The target is a cupin type-2 domain-containing protein from Actinomycetota, or possibly one domain of it: MTDSGPWTVRNLREIDDAAAGHGFGEIQEARFASKELEATRTGLSLQRIKPDRSSAFAHRHREAEEIYVVLSGSGHAHLDGETIELRPLDALRVAPAVVRSFAAGPDGLELLALGAAHPGDAELIPPAG

The starting binder is a nanobody: QVQLQESGGGSVQPGGSLTLSCAASGYTDNDYVMGWFRQAPGKENEGVAAINSDGSRTTYADSVKGRFTISRDNAKDTVYLRMNSLKPEDTAIYYCASDEYDGGFLGPMEYWGQGTQVTVSS

In silico complex, binder last:
């Protein structure tokens, strides 16, 4: 039985890639850290979109504000129809209701995604066909 | 630990129907979203349909609107994808997926099923 102590340390690259083996492996990697860190109030993931690929869904939230921090590469975010270019160490805050999706440039796009934990809060929006 | 199990895949002729089911275990409440994704041979994985935690909001890819219906039965922790008027281009491995926390999704969700094959051919 796991009882959360006052701290937890995990290397994010050592968390299993949720995209592997599910048809996403040629598009992106996703490492969801919240449960590995035993976090109850903060969501955290390490995301990578491979070169010249785009995320498979757009999404928005009911409650959670999210912050994205670019770690490496380049690309852009689509935010309610606007396009924002992203470069390393850009930090992007997105209000809950904004529909967001991401696309990587030729070097790929690696970013952290952080937000307050609100279980069941996301609304996934399949890309327009 | 959360596990998802798809069922209901198979082969059908064009114009036919199938219903996919995805049973979730390991959740203690209904505060998670569910979605169906598919990967056709030689193509990228794509989102097909999604449903919020209480079932009040559904979304669909344009290619399936009017033909597919997503629903959920929270008493059974099960989501369904009813597929009508199937076309050869609907041939794919169909995955269900769920996400409880909002960790900044970009496509892959936290938990995935192993997939079920749907084949539409003459």
């Amino acid at each position: 039985m796991t009882d959360s102590g006052p701290w937890t340390v995990r290397n994010l690259r050592e968390i299993d890639d949720a995209a592997a083996g599910h048809g996403f492996g040629e598009i992106q990697e996703a490492r969801f850290a919240s449960k590995e860190l035993e976090a109850t109030r903060t969501g955290l993931s390490l995301q990578r979109i491979k070169p010249d690929r785009s995320s498979a869904f757009a999404h928005r939230h009911r409650e959670a504000e999210e912050i994205y921090v670019v770690l490496s590469g380049s690309g852009h975010a689509h935010l309610d129809g606007e396009t924002i270019e992203l470069r390393p160490l850009d930090a992007l805050r997105v209000a809950p209701a904004v529909v967001r999706s991401f696309a990587a440039g030729p070097d790929g796009l690696e970013l952290l995604a952080l937000g307050a934990a609100h279980p069941g809060d996301a609304e996934l929006i399949p890309p327009a066909g | 630990q959360v596990q998802l199990q798809e069922s209901g895949g198979g082969s059908v002729q064009p114009g036919g129907s199938l219903t996919l089911s995805c049973a979730a275990s390991g959740y203690t409440d209904n505060d998670y979203v569910m979605g169906w994704f598919r990967q056709a041979p030689g193509k990228e994985n794509e989102g097909v349909a999604a449903i919020n935690s209480d079932g009040s909001r559904t979304t669909y890819a344009d290619s399936v609107k009017g033909r597919f219906t997503i629903s959920r039965d929270n008493a059974k922790d099960t989501v369904y994808l009813r597929m009508n008027s199937l076309k050869p281009e609907d041939t794919a491995i169909y995955y269900c997926a769920s996400d409880e926390y909002d960790g900044g999704f970009l496509g892959p969700m936290e938990y995935w099923g192993q997939g079920t094959q749907v084949t539409v051919s003459s």

The site spans target strands carrying F32, S45, Q47, H59 and E66, flanked by F24 in a loop, K35 in a helix and the stretch from P119 to P126. The nanobody's CDR3 loop lies against the strands, CDR1 and CDR2 meet the P119 stretch, and the framework covers F24. Numbering is sequential along each chain rather than by an antibody scheme.

All structures and outcomes here are computed predictions, with no binding measured. Each candidate is built on the best design so far and compared with it.

What happens when CDR3 takes two tyrosines, D102Y and G104Y?

Result: Predicted affinity holds steady, and neither is kept. Binder D102 no longer puts a negative charge beside target E66, but position 104 loses its backbone hydrogen bond to target Q47. Both rings only graze the target.

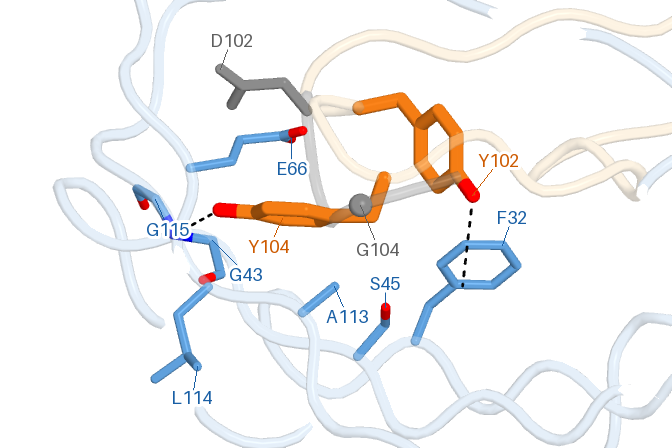
D102Y and G104Y near target F32, S45 and E66, with old side chains gray, new ones orange and target residues blue. Dashes in these pictures mark polar contacts in a single prediction; the text goes by what most predictions agree on, which may be fewer bonds.

How does CDR3 fare with G104T and L106Y?

Result: The candidate is about as likely to bind, by the model, and is set aside. The binder backbone at 104 trades a hydrogen bond to target Q47 for one to H59. Where leucine sat against target I49, F102 and L111, tyrosine meets F57, H59, A122 and L124, apparently an even exchange.

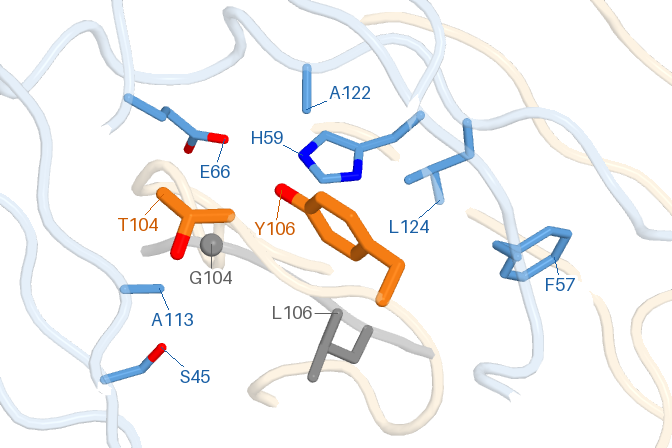
G104T and L106Y with target F57, H59, A122 and L124.

What about F105A and L106G in the same loop?

Result: Predicted affinity rises, and both substitutions are carried forward. The large side chains' packing disappears, while the backbone finds new hydrogen bond partners, target E66 for A105 and Q47 for G106. Binder V33 also gains contact with target A122, and binder S53 with G120. Smaller residues may let the nanobody settle more closely, though neither substitution can be credited alone.

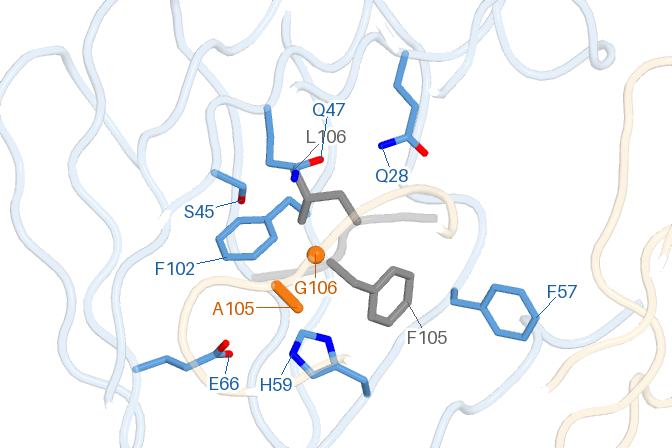
F105A and L106G with target Q47, H59, E66 and F102.

Does S53A in CDR2 make a difference?

Result: Predicted binding is essentially unchanged, so serine stays. Alanine still rests against target G120 but cannot hydrogen-bond to its backbone through the side chain, which suggests the serine hydroxyl contributes little.

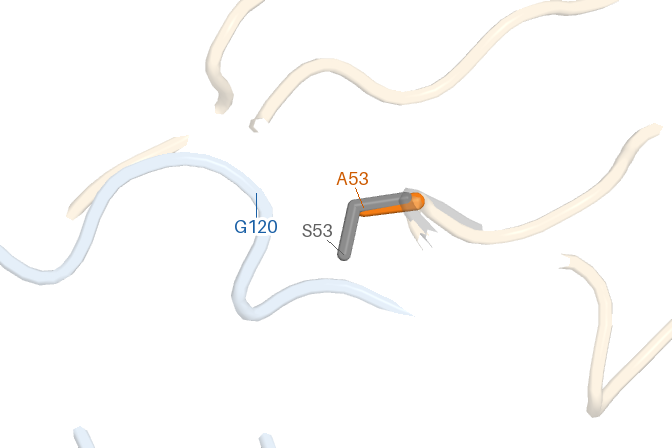
S53A beside target G120.

What does R57W do in CDR2?

Result: Modelled affinity stays level, and arginine is retained. It forms a salt bridge with target E123 but sits near the positive R60 and R62. Tryptophan removes both attraction and repulsion and lies along target E123, L124 and I125, so the effects may cancel.

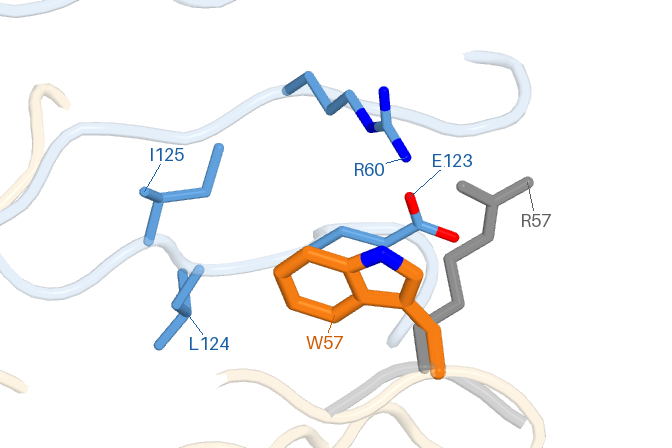
R57W with target R60, E123, L124 and I125.

How does G107F in CDR3 play out?

Result: The model finds binding about equally likely, and the substitution is dropped. Glycine only brushes target Q28 and Q47, whereas phenylalanine covers a largely hydrophobic patch including A19, F24, A30 and F32. Losses elsewhere, such as binder V33 leaving target L124, may offset that packing.

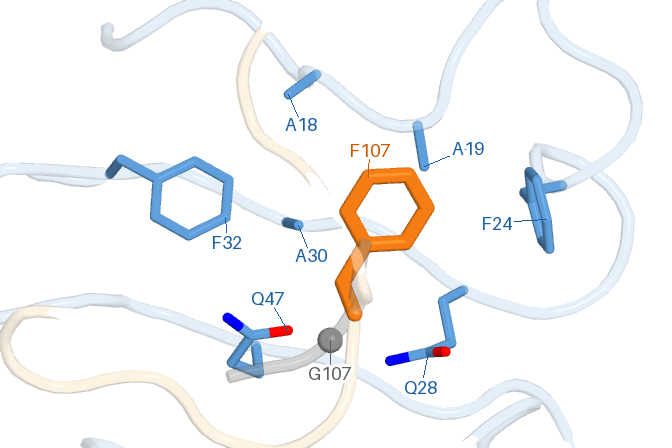
G107F with target A19, F24, A30 and F32.

And G107E at the same position?

Result: Predicted affinity falls, so glycine remains. Glutamate makes only glancing contacts, and binder S53 loses its hold on target G120. Since phenylalanine is tolerated, the likely problem is a charge without a partner rather than size.

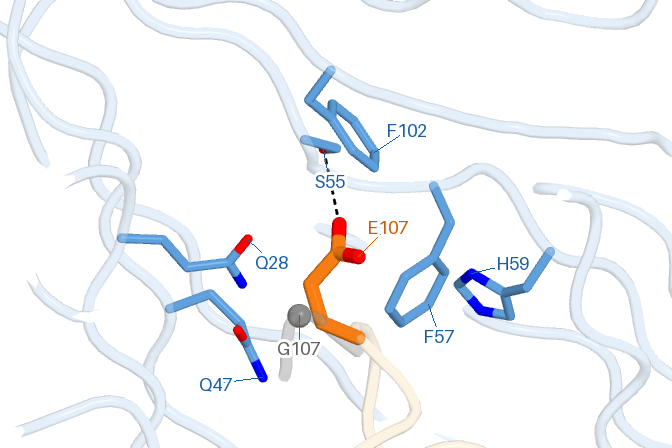
G107E with target Q28, Q47, S55 and F57.

What comes of A50L and T59Y in CDR2?

Result: The pair is predicted to impair binding and is discarded. Leucine extends from target L124 to I125 and P126, and tyrosine hydrogen-bonds to target R60 and E123. However, threonine's bond to the L124 backbone is gone, and binder V33 and S53 lose packing. The added bulk may displace this stretch of the target.

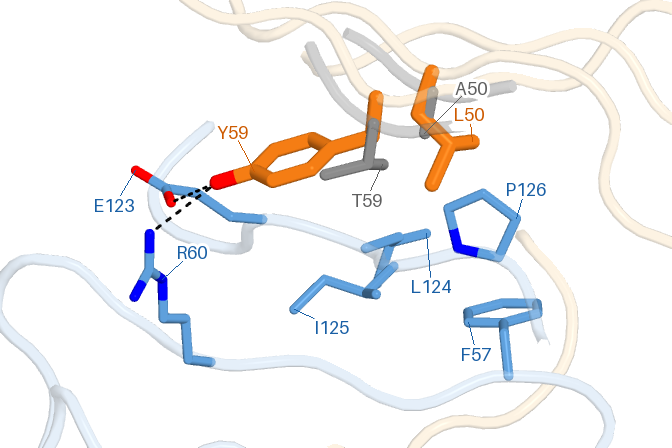
A50L and T59Y with target R60 and E123 through P126.

What is the effect of E110V in CDR3?

Result: The candidate is less likely to bind, by the model, and is not kept. Glutamate lies against target F32 and forms a salt bridge with K35. Valine does neither, and the pose shifts, costing framework residue N45 its contacts with target H22 and F24.

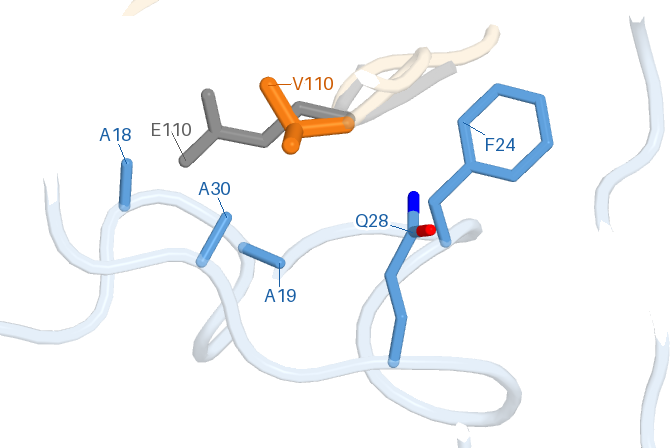
E110V near target A18, A19 and F24, with the old binder laid onto the new pose.

How do S56T in CDR2 and A105Y in CDR3 work together?

Result: Computed affinity falls, and both are left behind. Binder position 56 hardly engages the target either way. Tyrosine reaches target Q47, Y68 and A113, but the backbone bond to E66 is lost and binder S53 parts from target G120. Bulk at 105 is the likelier cause, though it is not tested alone.

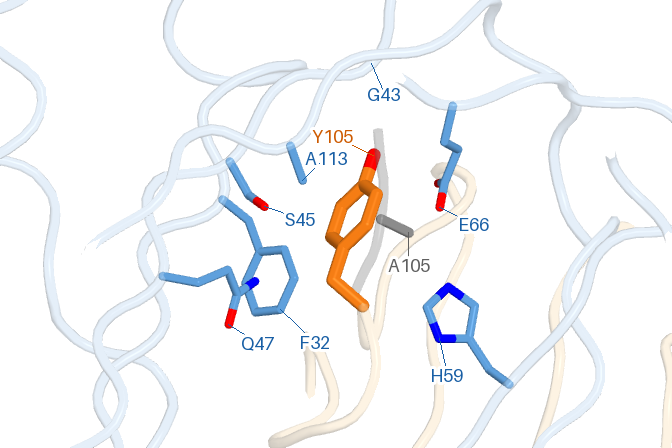
A105Y near target Q47, E66 and A113, with the old binder laid onto the new pose.

What follows from D31E in CDR1 and S53Q in CDR2?

Result: Predicted affinity barely moves, and neither is adopted. The longer side chains repeat the old contacts, with glutamate against target P119 and glutamine hydrogen-bonded to the G120 backbone.

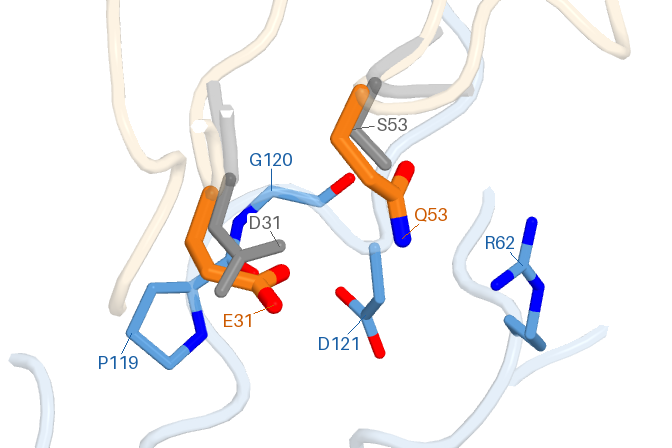
D31E and S53Q with target P119 and G120.

Does E110D in CDR3 change anything?

Result: It is predicted to impair binding, so glutamate stays. Aspartate, one carbon shorter, keeps the salt bridge to target K35 but loses the packing on F32, and other CDR3 contacts rearrange. Together with E110V, this suggests the position needs reach as well as charge.

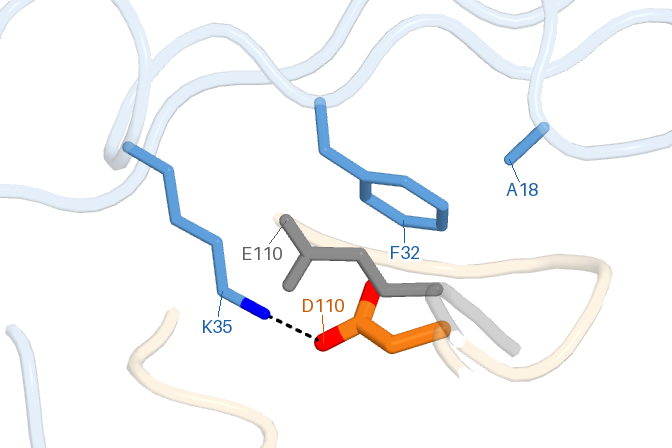
E110D with target A18, F32 and K35.

What if CDR3 takes G104V and G106Y?

Result: Binding becomes less likely in the model, and the candidate is set aside. Valine touches target L44, A113 and L114, and tyrosine meets Q47, Y68, F102 and L111. Yet position 104 loses its backbone hydrogen bonding to target S45, and binder Y101 leaves target H59 and A122. The new packing may come at the expense of the loop's fit.

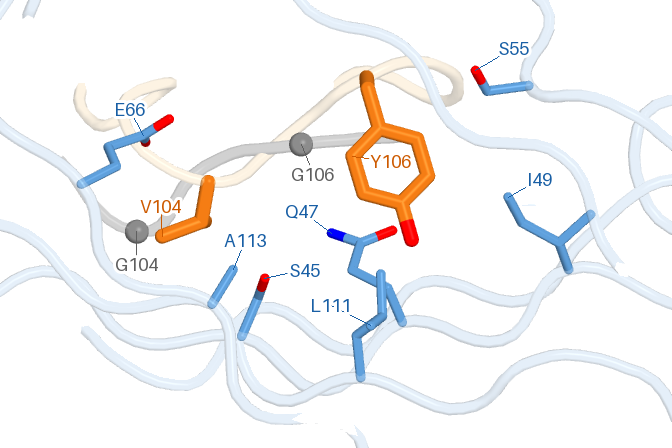
G104V and G106Y with target S45, Q47, L111 and A113.

How about N52M with S53Q in CDR2?

Result: Expected affinity is much the same, and the pair is not retained. Methionine lies along target D121, A122 and E123, where asparagine made little contact, and glutamine preserves the bond to target G120. Extra packing here seems to add little.

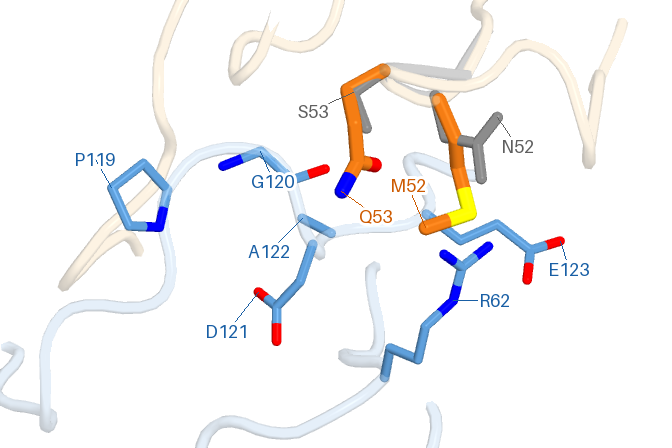
N52M and S53Q with target G120 through E123.

What does G104N do in CDR3?

Result: It is predicted to improve binding and is kept. Glycine's backbone bonded to target S45 and E66, whereas asparagine rests against F32 and bonds through its backbone to Y68. Binder G106 also gains backbone-to-backbone hydrogen bonds with target A56 and F57. The loop may be better seated, although that pairing also appears in the A105Y candidate and cannot be the whole explanation.

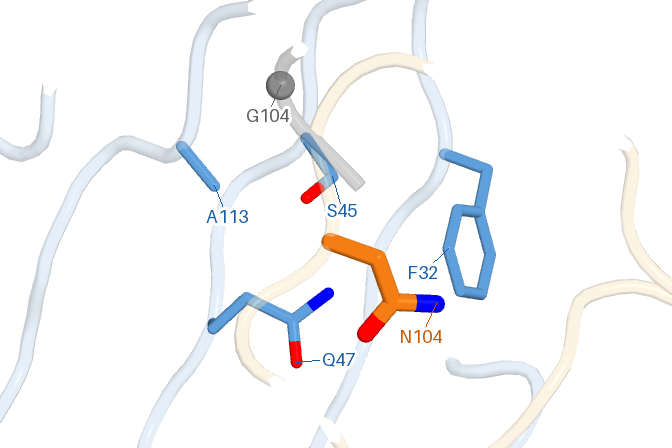
G104N near target F32, S45 and Q47, with the old binder laid onto the new pose.

The best design overall carries G104N, F105A and L106G: QVQLQESGGGSVQPGGSLTLSCAASGYTDNDYVMGWFRQAPGKENEGVAAINSDGSRTTYADSVKGRFTISRDNAKDTVYLRMNSLKPEDTAIYYCASDEYDGNAGGPMEYWGQGTQVTVSS

By the model, it is far more likely to bind than the starting nanobody, though confidence in its predicted interface is moderate.

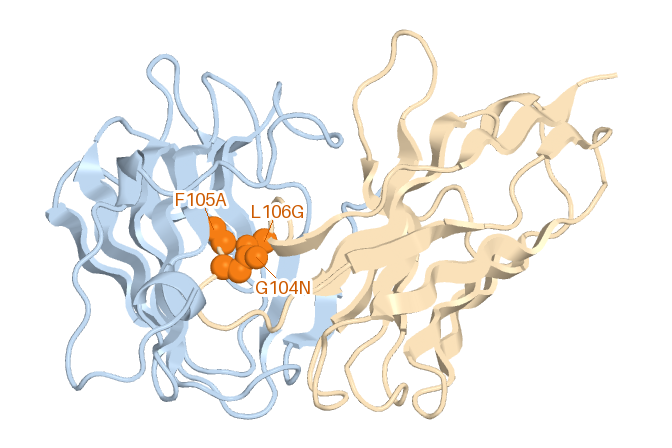
The final complex, with the target pale blue, the binder pale orange and side chains that differ from the start as orange spheres.

For this target, the predictions favor a compact CDR3 whose backbone can hydrogen-bond across the site. That means asparagine at binder position 104 against target F32, alanine at 105 against Q47 and F102, and glycine at 106 paired with A56 and F57. At 110 they favor glutamate, which reaches both target F32 and K35. In CDR2, the small A50 and T59 suit the target strand around L124.

Other contacts persist but are untested by substitution: binder E100 pairs with target K35, while binder F37 and W112 cover target F24. Changes at binder positions 31, 52, 53 and 57 make little predicted difference. The predictions disfavor glutamate at 107, valine or aspartate at 110, and the bulkier combinations A50L with T59Y, S56T with A105Y, and G104V with G106Y. Backbone fit appears to matter more here than added side-chain packing.